# Side-chain changes in a nanobody against an HPt domain-containing protein

The target is an HPt domain-containing protein from Chitinophaga.

Target sequence: MNHEPVFEFSEHFDGEFLRQLFDGNLEHVIALFEDLYQTIPELLRAIRDDMASADWINAATKVHQLKSTVKFILKSNHPEELRRMEHQLYHIIQPLPLSDTPTISREASNIIADFHRIHLEILAARQFVLAEINRMRIYLSHPQRRH

Starting nanobody, numbered sequentially along its chain: QVQLVESGGGLVQAGGSLRLSCAVSGRGLDFFPMGWFRQAPGKEREFVAGISYAGGYTYVADSAKGRFTISRDNAKNSVYLQMDSLKPEDTALYYCAASNFLLLLFAGLPDDLDYWGQGTQVTVSS

Predicted complex (target, then binder):
């Protein structure tokens, strides 16, 4: 362990949790954050596409994954909203015939509208992940801080 | 309806190599982080390696660092563990696993993982 000041995560992240899990190894945190930064837009797009094709089972599974991803990275209300959305999707789930035309109900339309808002908010908040990556890289640029 | 099926195990001499594969079938795992665990007789299951969905982040346990490489091919819905410089201590039943929580996978907390394969045996003779 070095004696330099410990890197302090910004208020958008659970820094104590991240520090404990990776034993202070910021290179691992950077690599994880870079992967999640790239994954978030693809996951959001995949959920939108599942909802557009009325694939509610796949959408619910991916909403659960998004909830876990955001909960780990960002301190926000989104995990609670995504938890409710996951439950709403399970409420409307129907068996999916191979060639069926998507069925949209009033409940499904409300869920889709809620997701569109959350989608844009998470994309905006994703910039905190990029900023934190840069902060960690600047911190590690000092030779005595590398591990 | 989600299944993880391991393959590629077998008997190999110390210093040899094996490549394990994990085929994922069913819907709903397109964005899951994946990992490999192993269990030797009389021991608890332990984390070996994990990989993020996009494949940009991998983590290998200290006991395998520098010898094992995890990768994935999302077009084939498959995850691989390349095992080089094998030692008798690597003898174990190797399991593929998936989790909704990337950090739980890398923390090596197998009781909390969502999906498991049935395992493939790796035996390294001296």
């Amino acid at each position: 362990m070095n004696h330099e000041p410990v890197f302090e995560f910004s208020e958008h992240f659970d820094g104590e949790f991240l520090r404990q899990l990776f034993d202070g190894n910021l290179e691992h945190v950077i690599a994880l954050f870079e992967d999640l930064y790239q994954t978030i837009p693809e996951l959001l797009r995949a959920i939108r596409d599942d909802m557009a094709s009325a694939d509610w089972i796949n959408a619910a599974t991916k909403v659960h994954q998004l909830k876990s991803t955001v909960k780990f990275i960002l301190k926000s209300n989104h995990p609670e909203e995504l938890r409710r959305m996951e439950h709403q999707l399970y409420h409307i789930i129907q068996p999916l015939p191979l060639s069926d035309t998507p069925t949209i109900s009033r409940e499904a339309s409300n869920i889709i509208a809620d997701f569109h808002r959350i989608h844009l908010e998470i994309l905006a908040a994703r910039q905190f992940v990029l900023a934190e990556i840069n902060r960690m890289r600047i911190y590690l640029s000092h030779p005595q801080r590398r591990h | 309806q989600v299944q993880l099926v391991e393959s590629g195990g077998g008997l190999v001499q110390a210093g040899g190599s094996l490549r394990l594969s994990c085929a994922v079938s069913g819907r709903g795992l397109d964005f899951f982080p994946m990992g490999w665990f192993r269990q030797a007789p009389g021991k608890e299951r332990e984390f070996v390696a994990g990989i993020s969905y996009a494949g940009g982040y991998t983590y290998v346990a200290d006991s395998a660092k520098g010898r094992f490489t995890i990768s994935r091919d999302n077009a084939k819905n498959s995850v691989y563990l390349q095992m080089d410089s094998l030692k008798p201590e690597d003898t174990a039943l190797y399991y593929c696993a998936a989790s909704n929580f990337l950090l739980l996978l890398f923390a090596g907390l197998p009781d909390d993982l969502d999906y498991w394969g049935q395992g493939t045996q790796v035996t390294v003779s001296s």

All structures and shifts in binding here are computed, not measured.

## Mutant 1

Problem. In the binder's CDR1, Phe32 rests against target Thr61 and Gln65. Is p.Phe32His predicted to help or harm binding?

Solution. Neither, really, so the starting design remains the running best. His32 hydrogen-bonds to target Gln65 but leaves Thr61, and CDR3 loses a hydrogen bond to target His64 and contact with Phe22. Gains and losses may cancel.

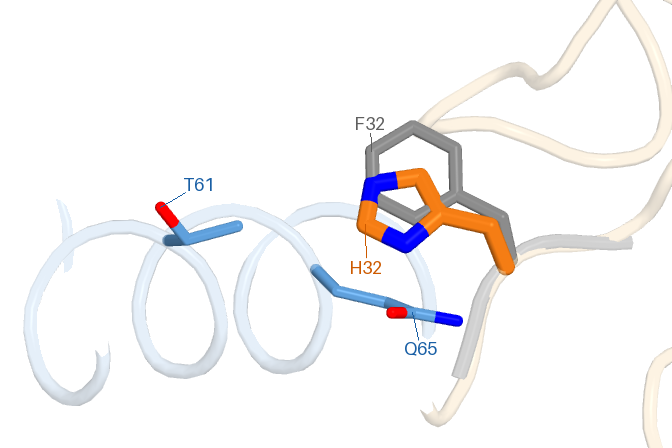
p.Phe32His beside target Thr61 and Gln65, with the old side chain gray, the new one orange and target residues blue. These views use one predicted model apiece and draw its polar contacts as dashes; the text goes by what most predictions agree on, which may be fewer bonds.

## Mutant 2

Problem. CDR1's Phe31 lies against target Glu42, Leu43, Ala46 and Lys62, its backbone hydrogen-bonded to Gln65. Should we expect p.Phe31Tyr to bind worse than the running best?

Solution. Yes, worse in the prediction. Tyr31 cannot be placed reliably; perhaps its hydroxyl suits this partly nonpolar patch poorly.

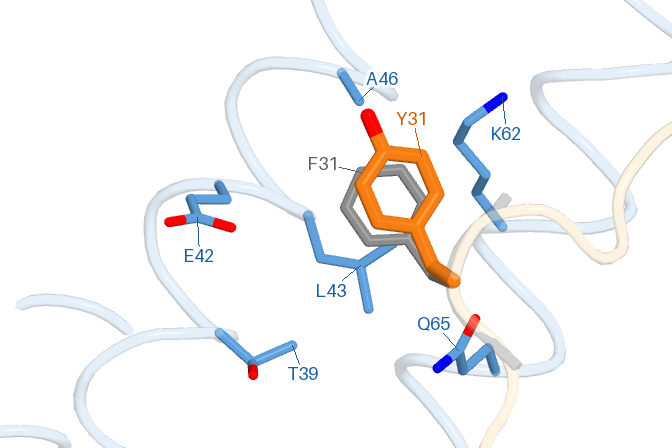
p.Phe31Tyr with target Glu42, Leu43, Ala46 and Lys62.

## Mutant 3

Problem. CDR2's Gly56 makes a backbone hydrogen bond to target Asp35. What consequence does p.Gly56Lys have?

Solution. Predicted binding becomes stronger, and the change is kept. Lys56 retains the bond and lies against target Glu34 and Asp35. Binder Ala54 and Gly55 add backbone bonds to that aspartate, and binder Tyr53 meets target Thr39. A side chain here probably helps seat the loop on the helix.

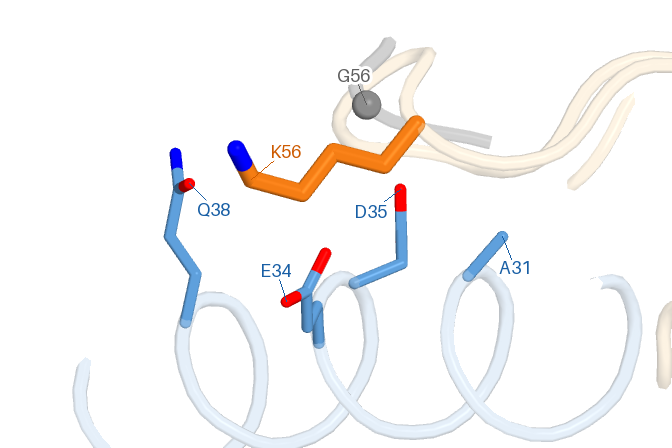
p.Gly56Lys with target Ala31, Glu34, Asp35 and Gln38.

## Mutant 4

Problem. CDR2's Tyr57 contacts target Phe22, His28 and Ala31. Does p.Tyr57Gln help or harm?

Solution. It greatly harms predicted binding. Gln57 has no dependable placement, but a flexible amide probably cannot replace the ring's broad surface.

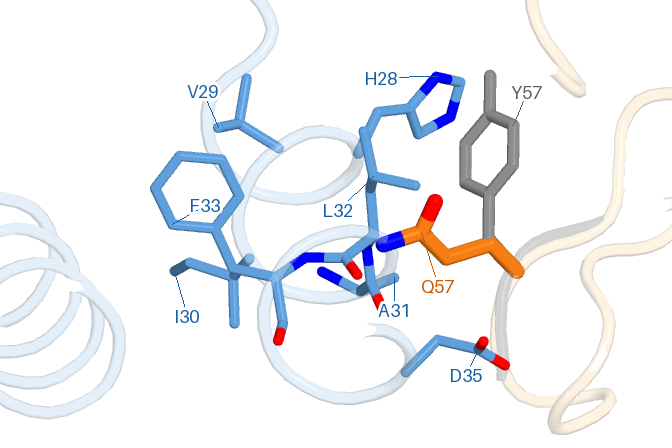
p.Tyr57Gln overlaid on the earlier pose, with target His28, Ala31 and Leu32.

## Mutant 5

Problem. Binder Lys56 lies against target Glu34 and Asp35. Should p.Lys56Ile be expected to bind worse than the running best?

Solution. No, it is predicted to bind better and becomes the running best. Ile56 keeps those contacts and the backbone bond, and adds target Ala31. Despite the acidic neighbours, nonpolar packing seems to matter more than positive charge.

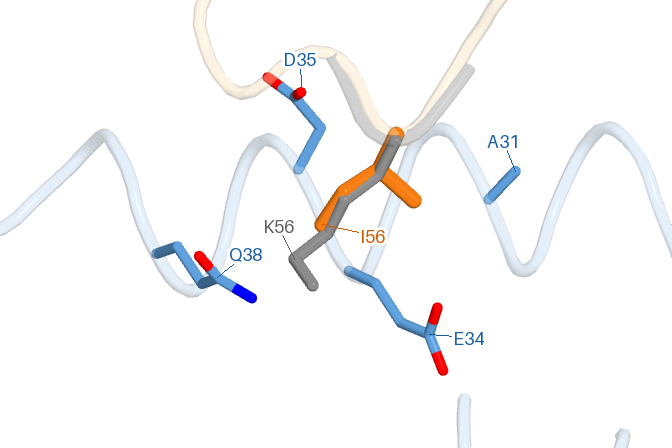
p.Lys56Ile with target Ala31, Glu34, Asp35 and Gln38.

## Mutant 6

Problem. Binder Tyr57 now touches target Phe22, His28, Ala31 and Leu32. What does p.Tyr57His do to binding?

Solution. Modelled binding becomes much weaker, and the position of His57 is uncertain. A smaller, more polar ring apparently cannot serve this largely hydrophobic patch.

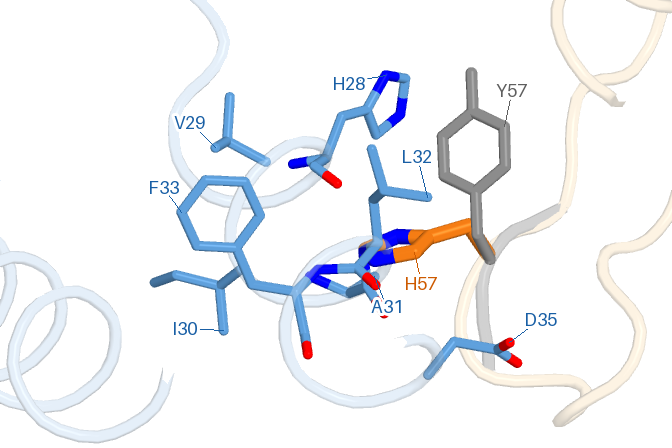
p.Tyr57His overlaid on the earlier pose, with target His28, Ala31 and Leu32.

## Mutant 7

Problem. Binder Phe31 covers target Glu42, Leu43, Ala46 and Lys62. Is p.Phe31His helpful or harmful?

Solution. Very harmful, by prediction. His31 keeps target Glu42, Leu43 and the backbone bond to Gln65, but loses Ala46 and Lys62. New CDR1 contacts with target Asn58 and Thr61 apparently cannot repay the lost nonpolar coverage.

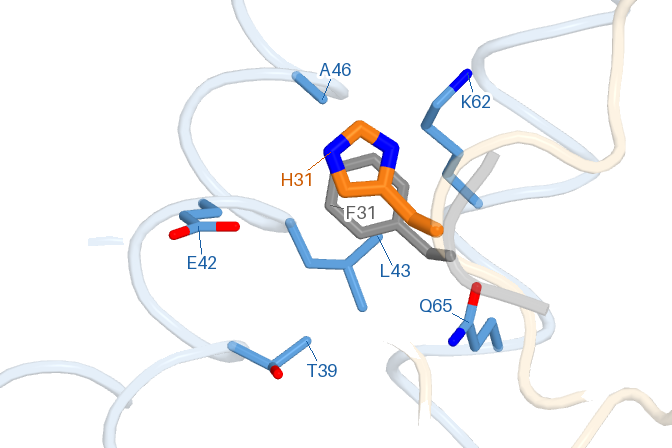
p.Phe31His with target Glu42, Leu43, Ala46 and Lys62.

## Mutant 8

Problem. Binder Tyr57 still meets target Phe22, His28, Ala31 and Leu32. Would we expect p.Tyr57Asp to bind worse?

Solution. Yes, computed binding falls below the running best. Asp57 hydrogen-bonds to target His28 and touches Ala31 and Leu32, but not Phe22. That bond may partly offset losing the ring.

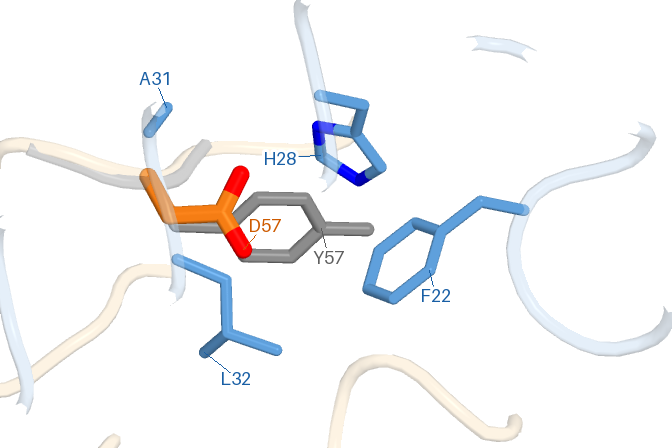
p.Tyr57Asp with target Phe22, His28, Ala31 and Leu32.

## Mutant 9

Problem. CDR3's Leu103 nestles among target Leu21, Phe22 and Leu32. What consequence does p.Leu103Phe have?

Solution. Essentially none for predicted binding, so leucine stays. Phe103 makes no lasting target contact, and the contacts do not explain why this costs so little.

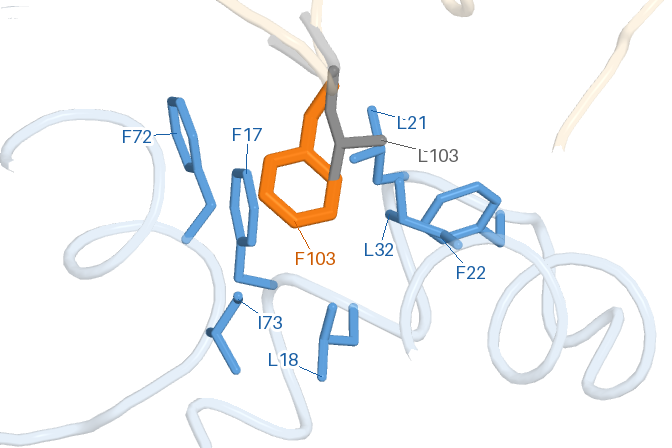
p.Leu103Phe with target Leu21, Phe22, Leu32 and Phe72.

## Mutant 10

Problem. The backbone of CDR2's Gly55 hydrogen-bonds to target Asp35. Does p.Gly55His help or harm?

Solution. It harms predicted binding. His55 loses the bond and only grazes that aspartate, although binder Tyr53 and Ile56 reach target Glu42 and Gln38, respectively. Glycine may allow a backbone shape that histidine disfavors.

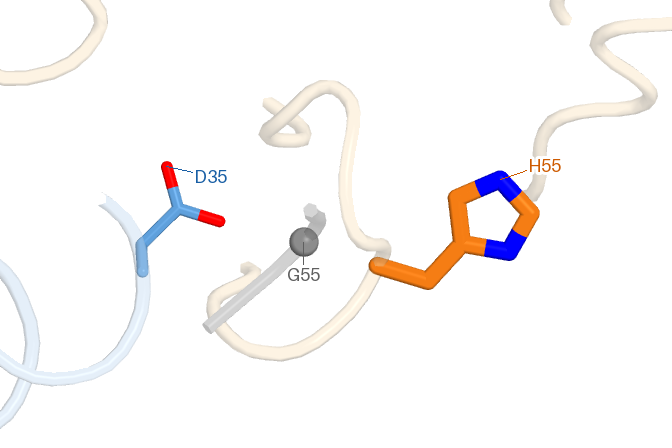
p.Gly55His with target Asp35.

## Mutant 11

Problem. CDR2's Ser52 touches and hydrogen-bonds to target Asp35. Is p.Ser52His expected to bind worse than the running best?

Solution. Yes, far worse in the model. His52 cannot be located with confidence; its ring may be too bulky where a small hydroxyl fits.

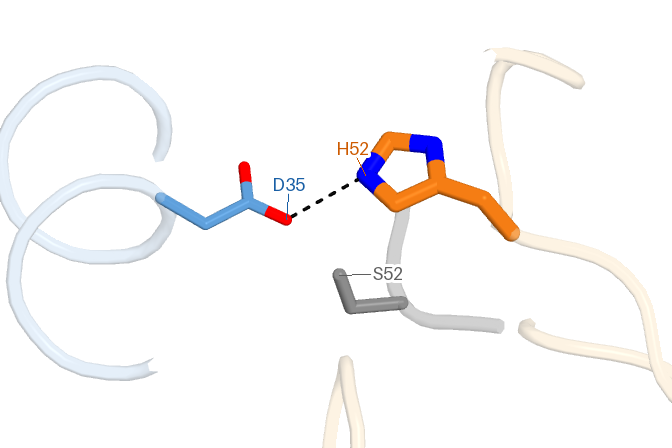
p.Ser52His with target Asp35.

## Mutant 12

Problem. Binder Phe31 still spans target Glu42, Leu43, Ala46 and Lys62. What follows from p.Phe31Asn?

Solution. Predicted binding becomes far weaker, and the placement of Asn31 is unclear. Together with tyrosine and histidine, this suggests a preference for a large, wholly nonpolar side chain.

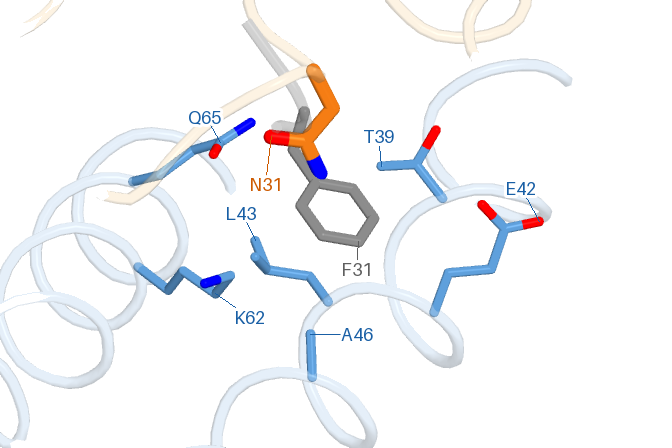
p.Phe31Asn with target Glu42, Leu43, Ala46 and Lys62.

## Mutant 13

Problem. CDR3's Leu104 has no persistent contact with the target. Does p.Leu104Phe help or harm?

Solution. It helps predicted binding and is carried forward. Phe104 also lacks persistent contact, so the effect is probably indirect, perhaps through loop shape. Binder Asp30 gains contact with target Lys62, and binder Asn100 trades target His64 for a backbone bond to Gln65. Binder Leu103 replaces Leu102 against target Leu36, while binder Phe32 leaves target Gln65.

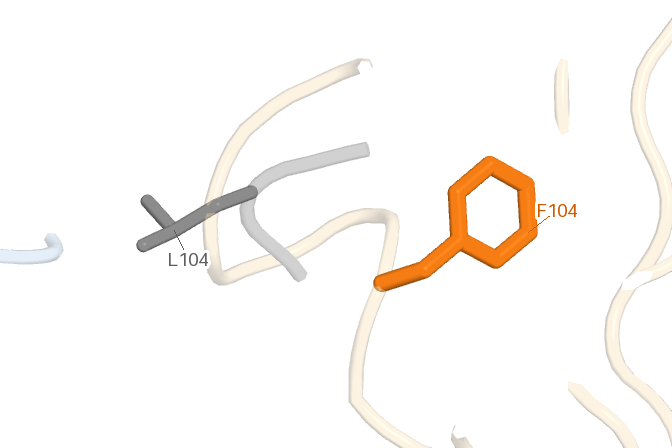
p.Leu104Phe with the old binder overlaid on the new pose and no target residue close enough to draw.

## Mutant 14

Problem. CDR3's Ala107 just brushes target Leu21. Should we expect p.Ala107Lys to bind worse?

Solution. No, it is predicted to bind about as well as the running best, which stays unchanged. Lys107 does not consistently reach the target, suggesting a peripheral position.

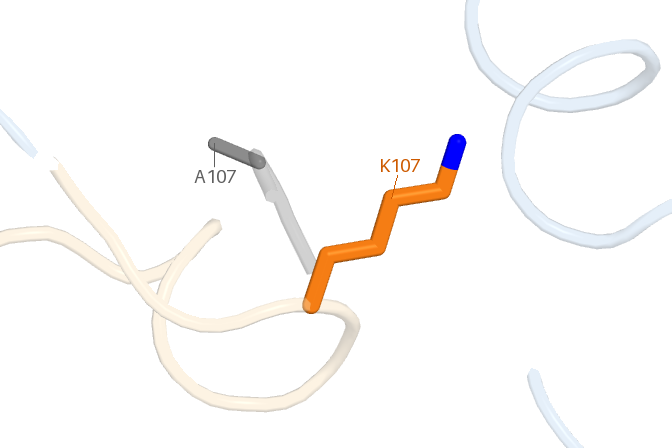
p.Ala107Lys with the old binder overlaid on the new pose and no target residue close enough to draw.

## Mutant 15

Problem. Binder Tyr57 now rests on target His28 and Ala31. What effect does p.Tyr57Asn have?

Solution. Computed binding becomes much weaker. Asn57 scarcely reaches target Ala31. Binder Gly55 loses its bond to target Asp35, and binder Ile56 loses target Ala31 and Glu34, so the tyrosine probably braces its loop as well.

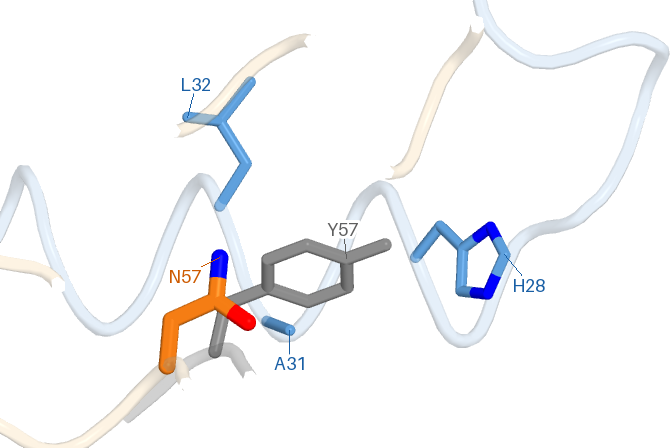
p.Tyr57Asn with target His28, Ala31 and Leu32.

## Mutant 16

Problem. Binder Ile56 contacts target Ala31, Glu34, Asp35 and Gln38, with a backbone bond to Asp35. Does p.Ile56Ser help or harm?

Solution. It severely harms predicted binding. Ser56 merely skims target Asp35 and Gln38, and the bond is gone. Like glycine, serine probably offers too little surface to the helix.

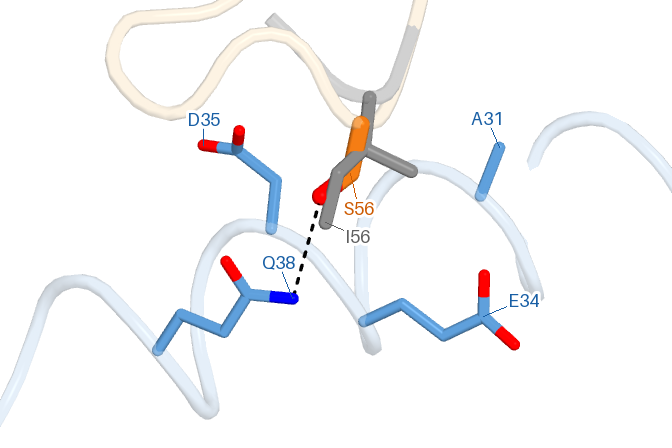
p.Ile56Ser with target Ala31, Glu34, Asp35 and Gln38.

## What this target wants

The overall best is mutant 13, carrying p.Gly56Ile (by way of lysine) and p.Leu104Phe. It is predicted to bind far better than the start, with moderate confidence in its modelled interface.

Final sequence: QVQLVESGGGLVQAGGSLRLSCAVSGRGLDFFPMGWFRQAPGKEREFVAGISYAGIYTYVADSAKGRFTISRDNAKNSVYLQMDSLKPEDTALYYCAASNFLLFLFAGLPDDLDYWGQGTQVTVSS

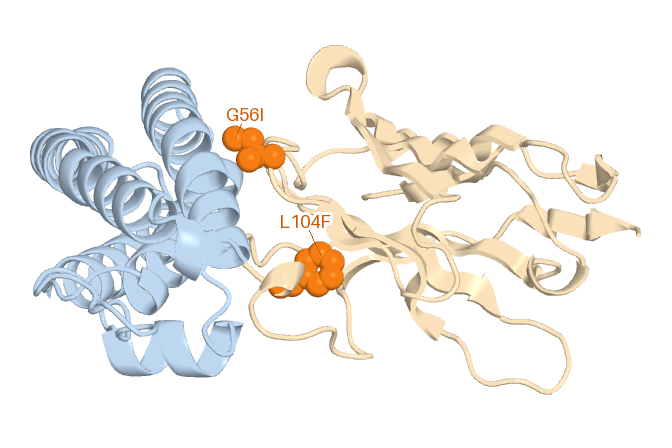
The final complex, with the target pale blue, the binder pale orange and side chains that differ from the start as orange spheres.

The predictions favor a CDR2 gathered around target Asp35, with hydrogen bonds from the binder's small Ser52 and the backbone of Ala54, Gly55 and Ile56. Binder position 56 does best with nonpolar bulk, and 57 with tyrosine against target His28 and Ala31. In CDR1, they favor Phe31 over target Glu42, Leu43, Ala46 and Lys62.

In CDR3, Phe101, Leu103 and Phe106 together cover a hydrophobic target surface including Phe22, Leu32, Leu36 and Phe72, while binder Phe104 seems to help indirectly. The changes tried at binder positions 32, 103 and 107 make little predicted difference.

The predictions argue against histidine at binder positions 52 and 55, a tiny side chain at 56, smaller polar replacements for Tyr57, and added polarity at 31.